# Designing a minibinder for a mycobacterial protein

Target sequence: MGANLPVPTFDEVCAAKYVLLTTYTKDGRAKPAAVWAAPEDGELLVWTETTSWKVRRIRNTPRVSLAICDVRGKVRSGEIEGTARVLDTEGTQRARAAITRKYGLLGWVLVKASVVRRGSSGTIGLAVTA

Starting binder, 94 residues: EKPFEFVIRLKNPEGVALEIRVSDGTLTFRVKDKDGSKEPFMTFYVPAREIYKVASSPKELVEALIAYANMFDGEEFKELTKQFVKLYDEVEKQ

Computed backbone of the complex, before any changes:
């Protein structure tokens, strides 16, 4: 936890290359993960595997925490609280597009490869508001 | 568009740790050690026009693979993430 680090604004989190997205189990245990995330229309969009535990946790407990981190998940900021929701097909397409725009060619390759390998329903978007 | 091939090998002191191959419009990642080749753990399609821009450095590519693996929670991807982080640390030393 980054208790000694400045708490970021939502806009600062949205601008970061990697975001530490913390989801919570039903019994309140924190499960942090460093994710790619991209802003759109006042929300932070995350692209992930449909059957992942972070999606399951969000369906049960929409409260999440956000921090700025490096790719290993080492925090570089304090936390802000947010609310996450699982997106529908259209929202998932927006999340993929946003990730592609933010992360360039490597983002594009990984998004396309995931869709070819897993089909369009194998990955899903999340939207986080704070 | 014609197929394009390249191979990037990232090493640690024990030998080739990760082989990244683009062949016939696919991008293949293999974890290899001193015992030889293993089955591909991840395969991607890469359009020929974009192959030259897949990776600007070995560090950037490994970093992107860590971010990608974090999307998945299976035991296969947890172990893969550990291997990518270890490889990232070795590349950082160089």

The target is a pyridoxamine 5'-phosphate oxidase N-terminal domain-containing protein from Mycobacteriaceae. Its site includes strands and loops bearing Tyr18, Ala34, Val35, Trp36 and Val71, and a helical stretch from Leu105 to Arg118. The target's Lys17, Lys54, Arg57 and Arg72 add positive charge.

Every structure and binding outcome here is computed, and none comes from an experiment. Each mutant is made from the best binder so far, called the reference, and compared with it. Changes are always in the binder.

## The first and second helices

What happens with lysine in place of Met42 and isoleucine in place of Ala67? The starting binder cannot be placed reliably on the target, so the old contacts are unknown. The pair is expected to help, and this mutant becomes the reference. Ile67, in the second helix, nestles against the target's Tyr18, Val35, Trp36 and Val71, while Lys42 makes no lasting contact. Filling that hydrophobic patch is the likely reason, though this mutant does not separate the changes.

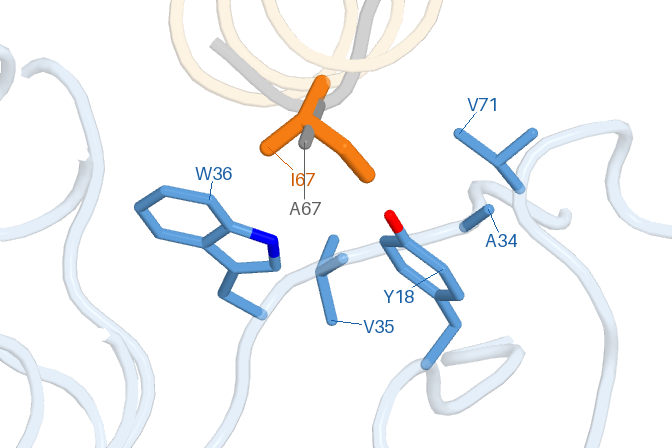
Isoleucine (orange) in place of Ala67 (gray), with the target's Tyr18, Ala34, Val35, Trp36 and Val71 in blue. Dashes in these pictures mark polar contacts in a single prediction; the text goes by what most predictions agree on, which may be fewer bonds.

What about leucine in place of Ile51 and isoleucine in place of Glu63? Ile51, in the first helix, touches the target's Leu110; Glu63, in the second, hydrogen-bonds to the target's Tyr18 and rests on its Val71. These changes are expected to hurt badly, and the binder no longer has a dependable position. Isoleucine cannot make that hydrogen bond, which may be part of the cause.

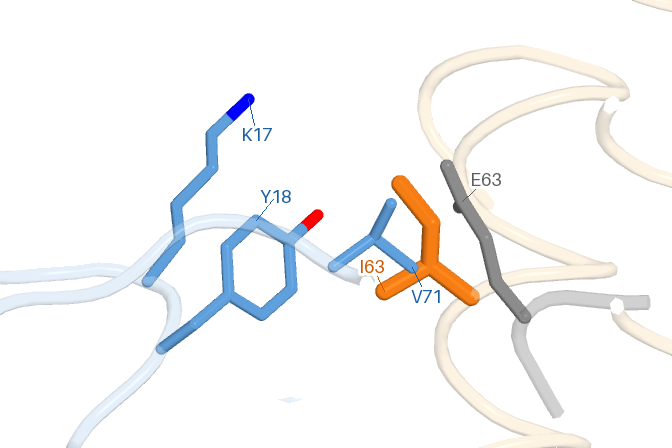
Isoleucine in place of Glu63, near the target's Lys17, Tyr18 and Val71.

How does isoleucine in place of Pro47 fare? The proline sits in the first helix against the target's Ala113. This single change is expected to help greatly and is carried forward. Ile47 meets the same alanine, as the binder's Glu50 now does, and its Glu39 gains a salt bridge to the target's Arg117. Proline disrupts helical hydrogen bonding, so removing it probably lets the helix sit better against the target.

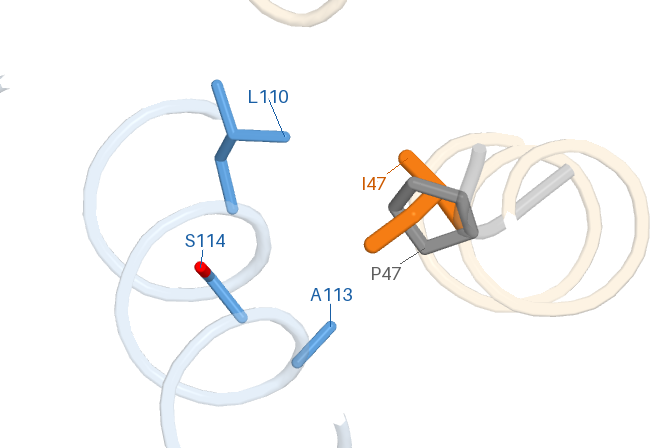
Isoleucine in place of Pro47, beside the target's Leu110, Ala113 and Ser114.

## The second helix and its surroundings

What follows from isoleucine in place of Asn70 and tyrosine in place of Asp89? Asn70 hydrogen-bonds to the backbone of the target's Ala34, and Asp89, in the third helix, forms a salt bridge with the target's Arg72. Together they are expected to hurt severely. Ile70 merely leans on the alanine and Tyr89 only grazes the arginine. Either lost polar interaction could be responsible.

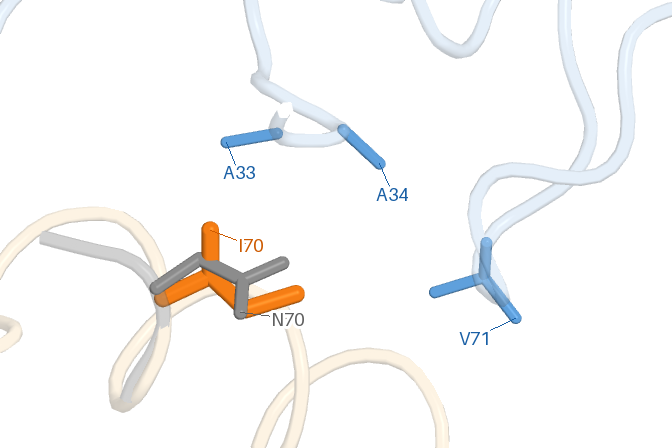
Isoleucine in place of Asn70, with the target's Ala33, Ala34 and Val71.

What of asparagine in place of both Glu60 and Asp73, with threonine in place of Glu63? Glu60 touches the target's Leu106, and Glu63 now pairs with the target's Lys17 as well as bonding to its Tyr18. Asp73, in a loop, lies against the target's Ser52 and Trp53, hydrogen-bonding to the latter's backbone. The combination is expected to hurt. Asn60 keeps its contact, Thr63 loses both polar partners, and Asn73 moves to the target's Lys54. Removing acids probably suits this positively charged region poorly.

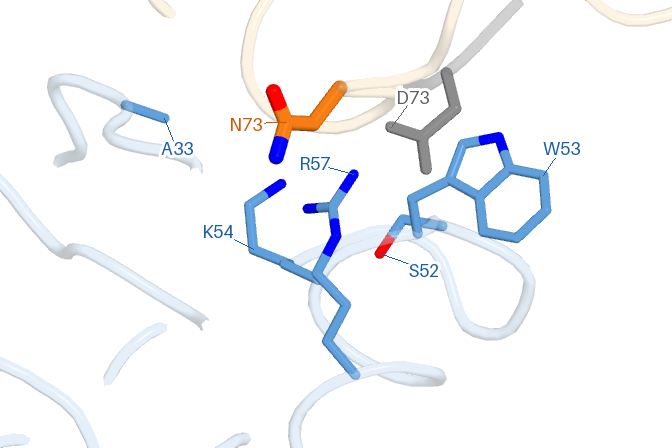
Asparagine in place of Asp73, near the target's Ser52, Trp53, Lys54 and Arg57.

How do phenylalanine in place of Leu61 and methionine in place of Phe72 compare? Leu61 has no regular partner on the target, while the loop residue Phe72 touches the target's Glu49. Little difference is expected, and the reference stands. Phe61 also stays off the target, and Met72 reaches the target's Arg118, suggesting some freedom at both positions.

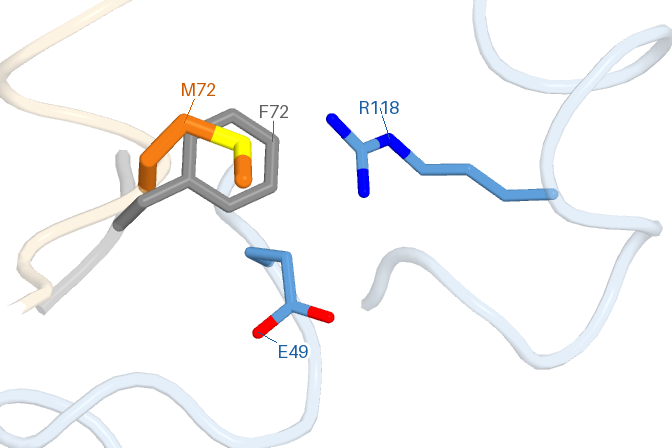
Methionine in place of Phe72, with the target's Glu49 and Arg118.

What comes of serine in place of Ala55, valine in place of Ile67 and isoleucine in place of Phe77? Ala55 brushes the target's Leu106, Ile67 occupies the hydrophobic patch, and Phe77 has no stable target contact. This set is expected to hurt. Val67 no longer reaches the target's Val35 or Val71, while contacts at the other positions are unchanged, so the shorter side chain is the likeliest cause.

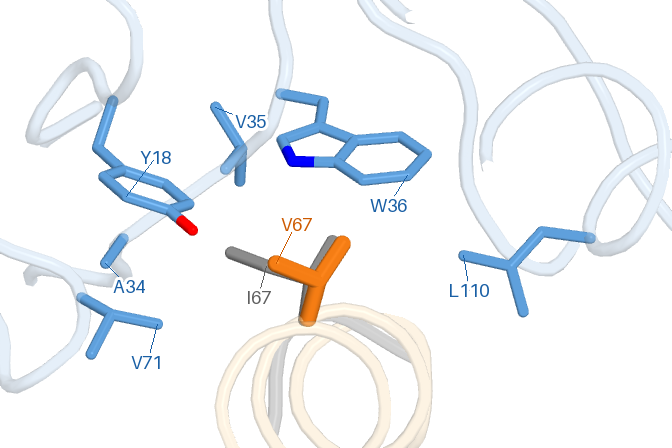
Valine in place of Ile67, among the target's Tyr18, Val35, Trp36 and Val71.

And arginine in place of Glu60, methionine in place of Asn70 and leucine in place of Tyr88? On the target, Glu60 touches Leu106, Asn70 bonds to the Ala34 backbone, and Tyr88 covers Val71 and Arg72. The expectation is that these changes hurt. Arg60 brings positive charge near the target's Lys17, Met70 gives up the hydrogen bond, and Leu88 keeps only the target's Arg72. Each could contribute.

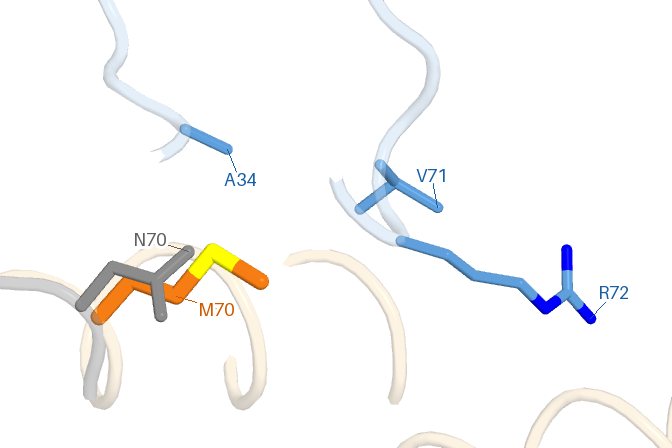
Methionine in place of Asn70, beside the target's Ala34, Val71 and Arg72.

What does alanine in place of Ile67 do alone? The isoleucine spans the target's Tyr18, Val35, Trp36 and Val71. Restoring the starting residue is expected to hurt. Ala67 touches only the tryptophan. This isolates a contribution from Ile67, most likely the burial of hydrophobic surface that a methyl group cannot cover.

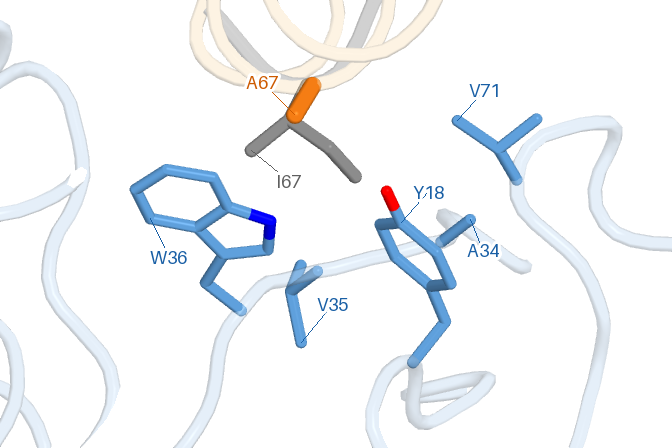
Alanine in place of Ile67, facing the target's Tyr18, Val35, Trp36 and Val71.

What results from leucine in place of Ile67, aspartate in place of Asn70 and asparagine in place of Asp73? Ile67 fills the patch, and the other two bond to the target's backbone at Ala34 and Trp53. These changes are expected to hurt a great deal. The binder shifts: Leu67 trades the target's Val35 for its Leu110, Asp70 loses steady contact, and Asn73 just skims the target's Glu49. Similar size apparently does not preserve the fit, though no one change can be blamed.

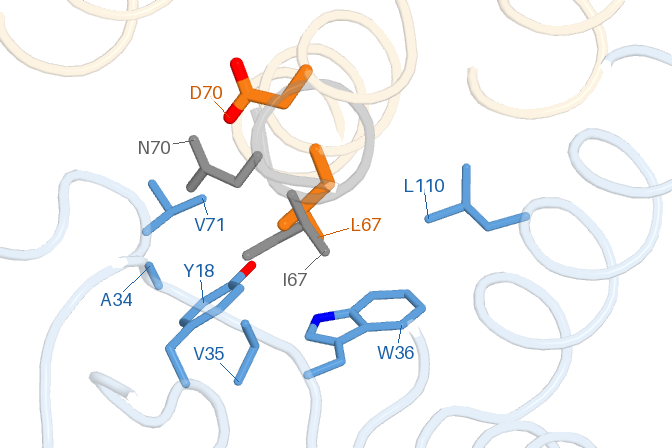
Leucine in place of Ile67 and aspartate in place of Asn70, with the target's Tyr18, Ala34, Val35, Trp36, Val71 and Leu110.

## Charged residues around the patch

What happens with aspartate in place of both Glu50 and Glu63, plus isoleucine in place of Val85? On the target, Glu50 meets Ala113, Glu63 engages Lys17, Tyr18 and Val71, and Val85 rests on Arg72. The trio is expected to hurt. Asp50 makes only glancing contact and Asp63 loses the salt bridge, while Ile85 keeps its partner. The shorter acids probably lack reach.

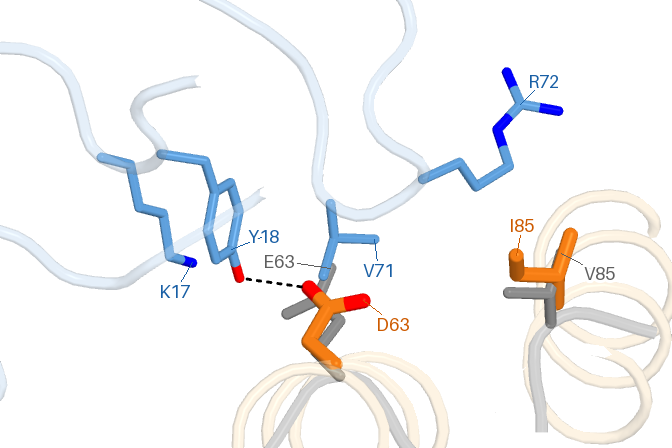
Aspartate in place of Glu63 and isoleucine in place of Val85, with the target's Lys17, Tyr18, Val71 and Arg72.

How about aspartate in place of Glu50, glycine in place of Ala55 and glutamate in place of Asp73? The old residues respectively touch the target's Ala113, graze its Leu106 and lie against its Ser52 and Trp53. This is expected neither to help nor to hurt, so the reference stays. Asp50 moves to the target's Val109, Gly55 has no lasting contact, and Glu73 adds a salt bridge to the target's Arg57 and a bond to its Lys54 backbone. Gains and losses may cancel, or all may be minor.

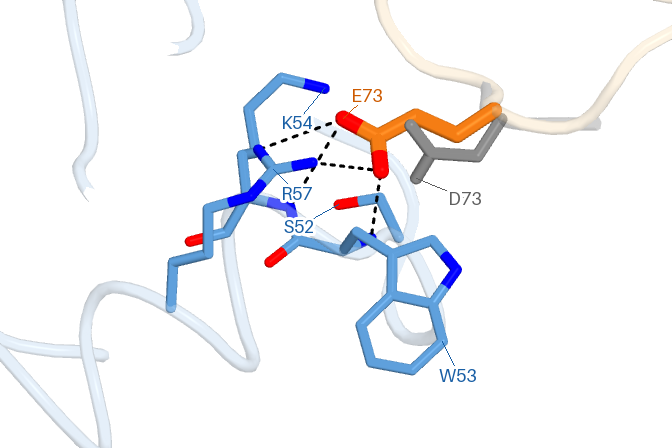
Glutamate in place of Asp73, beside the target's Ser52, Trp53, Lys54 and Arg57.

What is the effect of lysine in place of Glu63? The glutamate pairs with the target's Lys17, bonds to its Tyr18 and touches its Val71. Reversing the charge is expected to hurt. Lys63 retains the valine contact but loses both polar interactions and sits near the target's lysine. As the only change, it supports a preference for an acid here.

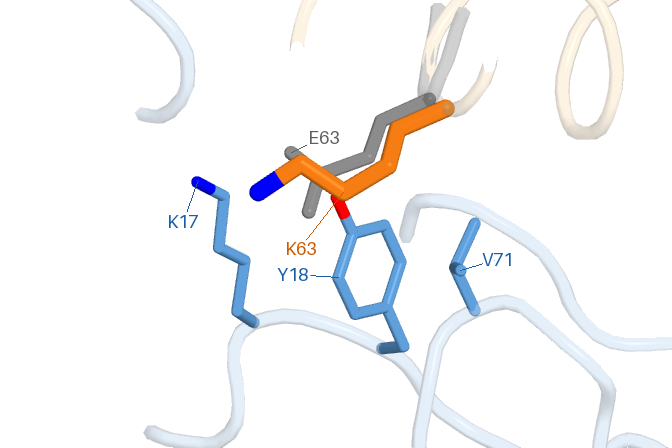
Lysine in place of Glu63, near the target's Lys17, Tyr18 and Val71.

## Along the target's helical stretch

What do methionine in place of Ile51 and valine in place of Ile67 bring? Ile51 touches the target's Leu110, and Ile67 covers the patch. The pair is expected to hurt. Met51 spreads over the target's Leu106, Val109 and Leu110, but Val67 again misses the target's Val35 and Val71. Wider contact at position 51 apparently does not make up for an underfilled patch.

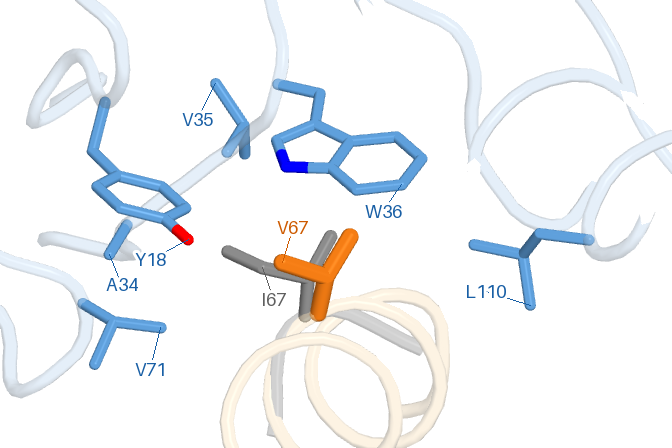
Valine in place of Ile67, with the target's Tyr18, Val35, Trp36, Val71 and Leu110.

What about arginine in place of Glu39, valine in place of Ile47 and glutamate in place of Asp73? On the target, Glu39 pairs with Arg117, Ile47 meets Ala113, and Asp73 contacts Ser52 and Trp53. Taken together, the changes are expected to hurt. Arg39 finds no steady partner, Val47 keeps the alanine, and Glu73 forms salt bridges with the target's Lys54 and Arg57. The cost plausibly lies in the first helix, through the reversed charge or the smaller side chain.

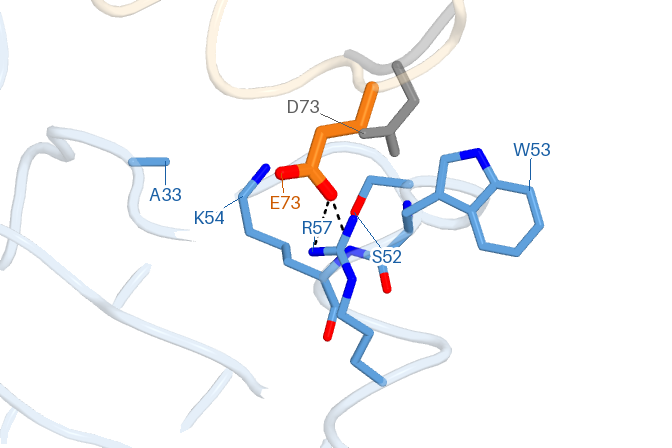
Glutamate in place of Asp73, near the target's Ser52, Trp53, Lys54 and Arg57.

How does tyrosine in place of Ala64 fare? This alanine in the second helix makes no consistent target contact. The change is expected to hurt, even though Tyr64 reaches the target's Trp36 and Leu106. The contacts do not explain the result; crowding by the large ring is one possibility.

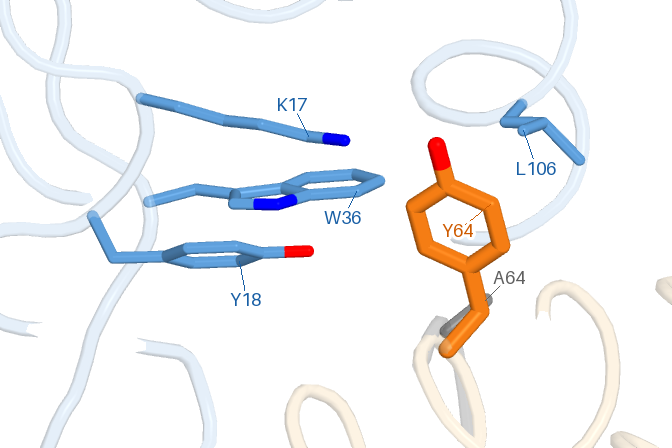
Tyrosine in place of Ala64, with the target's Lys17, Tyr18, Trp36 and Leu106.

What follows from alanine in place of Ser37, aspartate in place of Pro40 and isoleucine in place of Val85? Ser37 and Pro40, in the first helix, have no stable target contacts, while Val85 touches the target's Arg72. These changes are expected to help, and the mutant becomes the reference. Asp40 forms a salt bridge with the target's Arg118, Ala37 stays clear, and Ile85 keeps its partner. The new charge pair and the removal of another helical proline are plausible reasons, but neither is isolated.

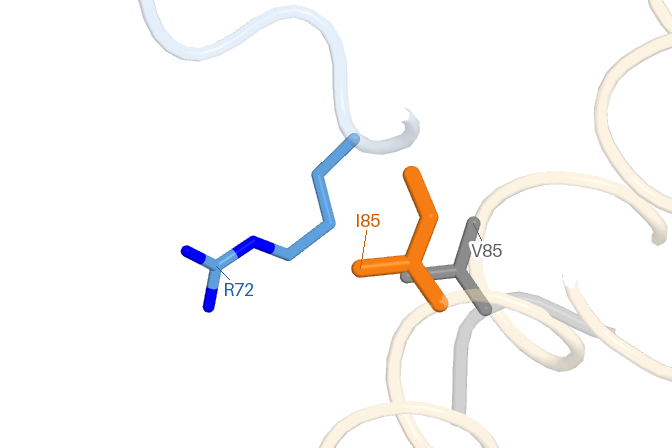
Isoleucine in place of Val85, beside the target's Arg72.

## The whole interface

That mutant is the best design overall. It carries Ala37, Asp40, Lys42, Ile47, Ile67 and Ile85, has a confidently modelled interface, and is predicted to bind far better than the start.

Final sequence: EKPFEFVIRLKNPEGVALEIRVSDGTLTFRVKDKDGAKEDFKTFYVIAREIYKVASSPKELVEALIIYANMFDGEEFKELTKQFIKLYDEVEKQ

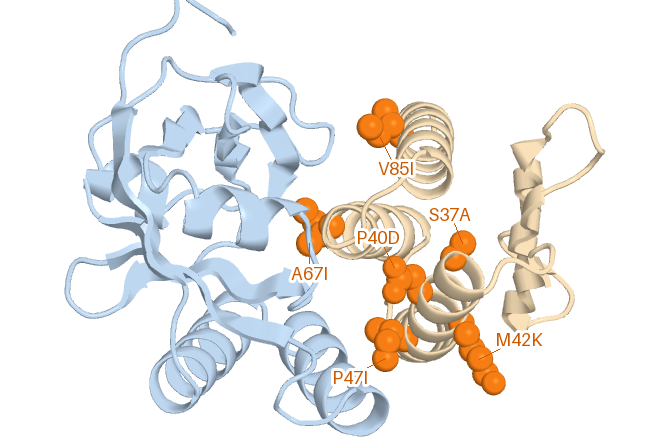
The final complex, with the target in pale blue, the binder in pale orange and side chains that differ from the start as orange spheres.

The predictions favor a binder centered on its second helix, with isoleucine at 67 covering the target's Tyr18, Ala34, Val35, Trp36 and Val71. Around it they favor glutamate at 63 for the target's Lys17 and Tyr18, asparagine at 70 for its Ala34 backbone, and an acid at 73 beside its Trp53. The first helix does best with isoleucine at 47 against the target's Ala113. Acids at 40 and 89 complement the target's Arg118 and Arg72, though the evidence for these, as for 70 and 73, comes only from combined changes.

The predictions argue against proline at 47, alanine at 67, lysine at 63 and a bulky tyrosine at 64. Less directly, they also discourage valine at 67, positive charge facing the target's lysines and arginines, and trading hydrogen bonds to its backbone for hydrophobic contact.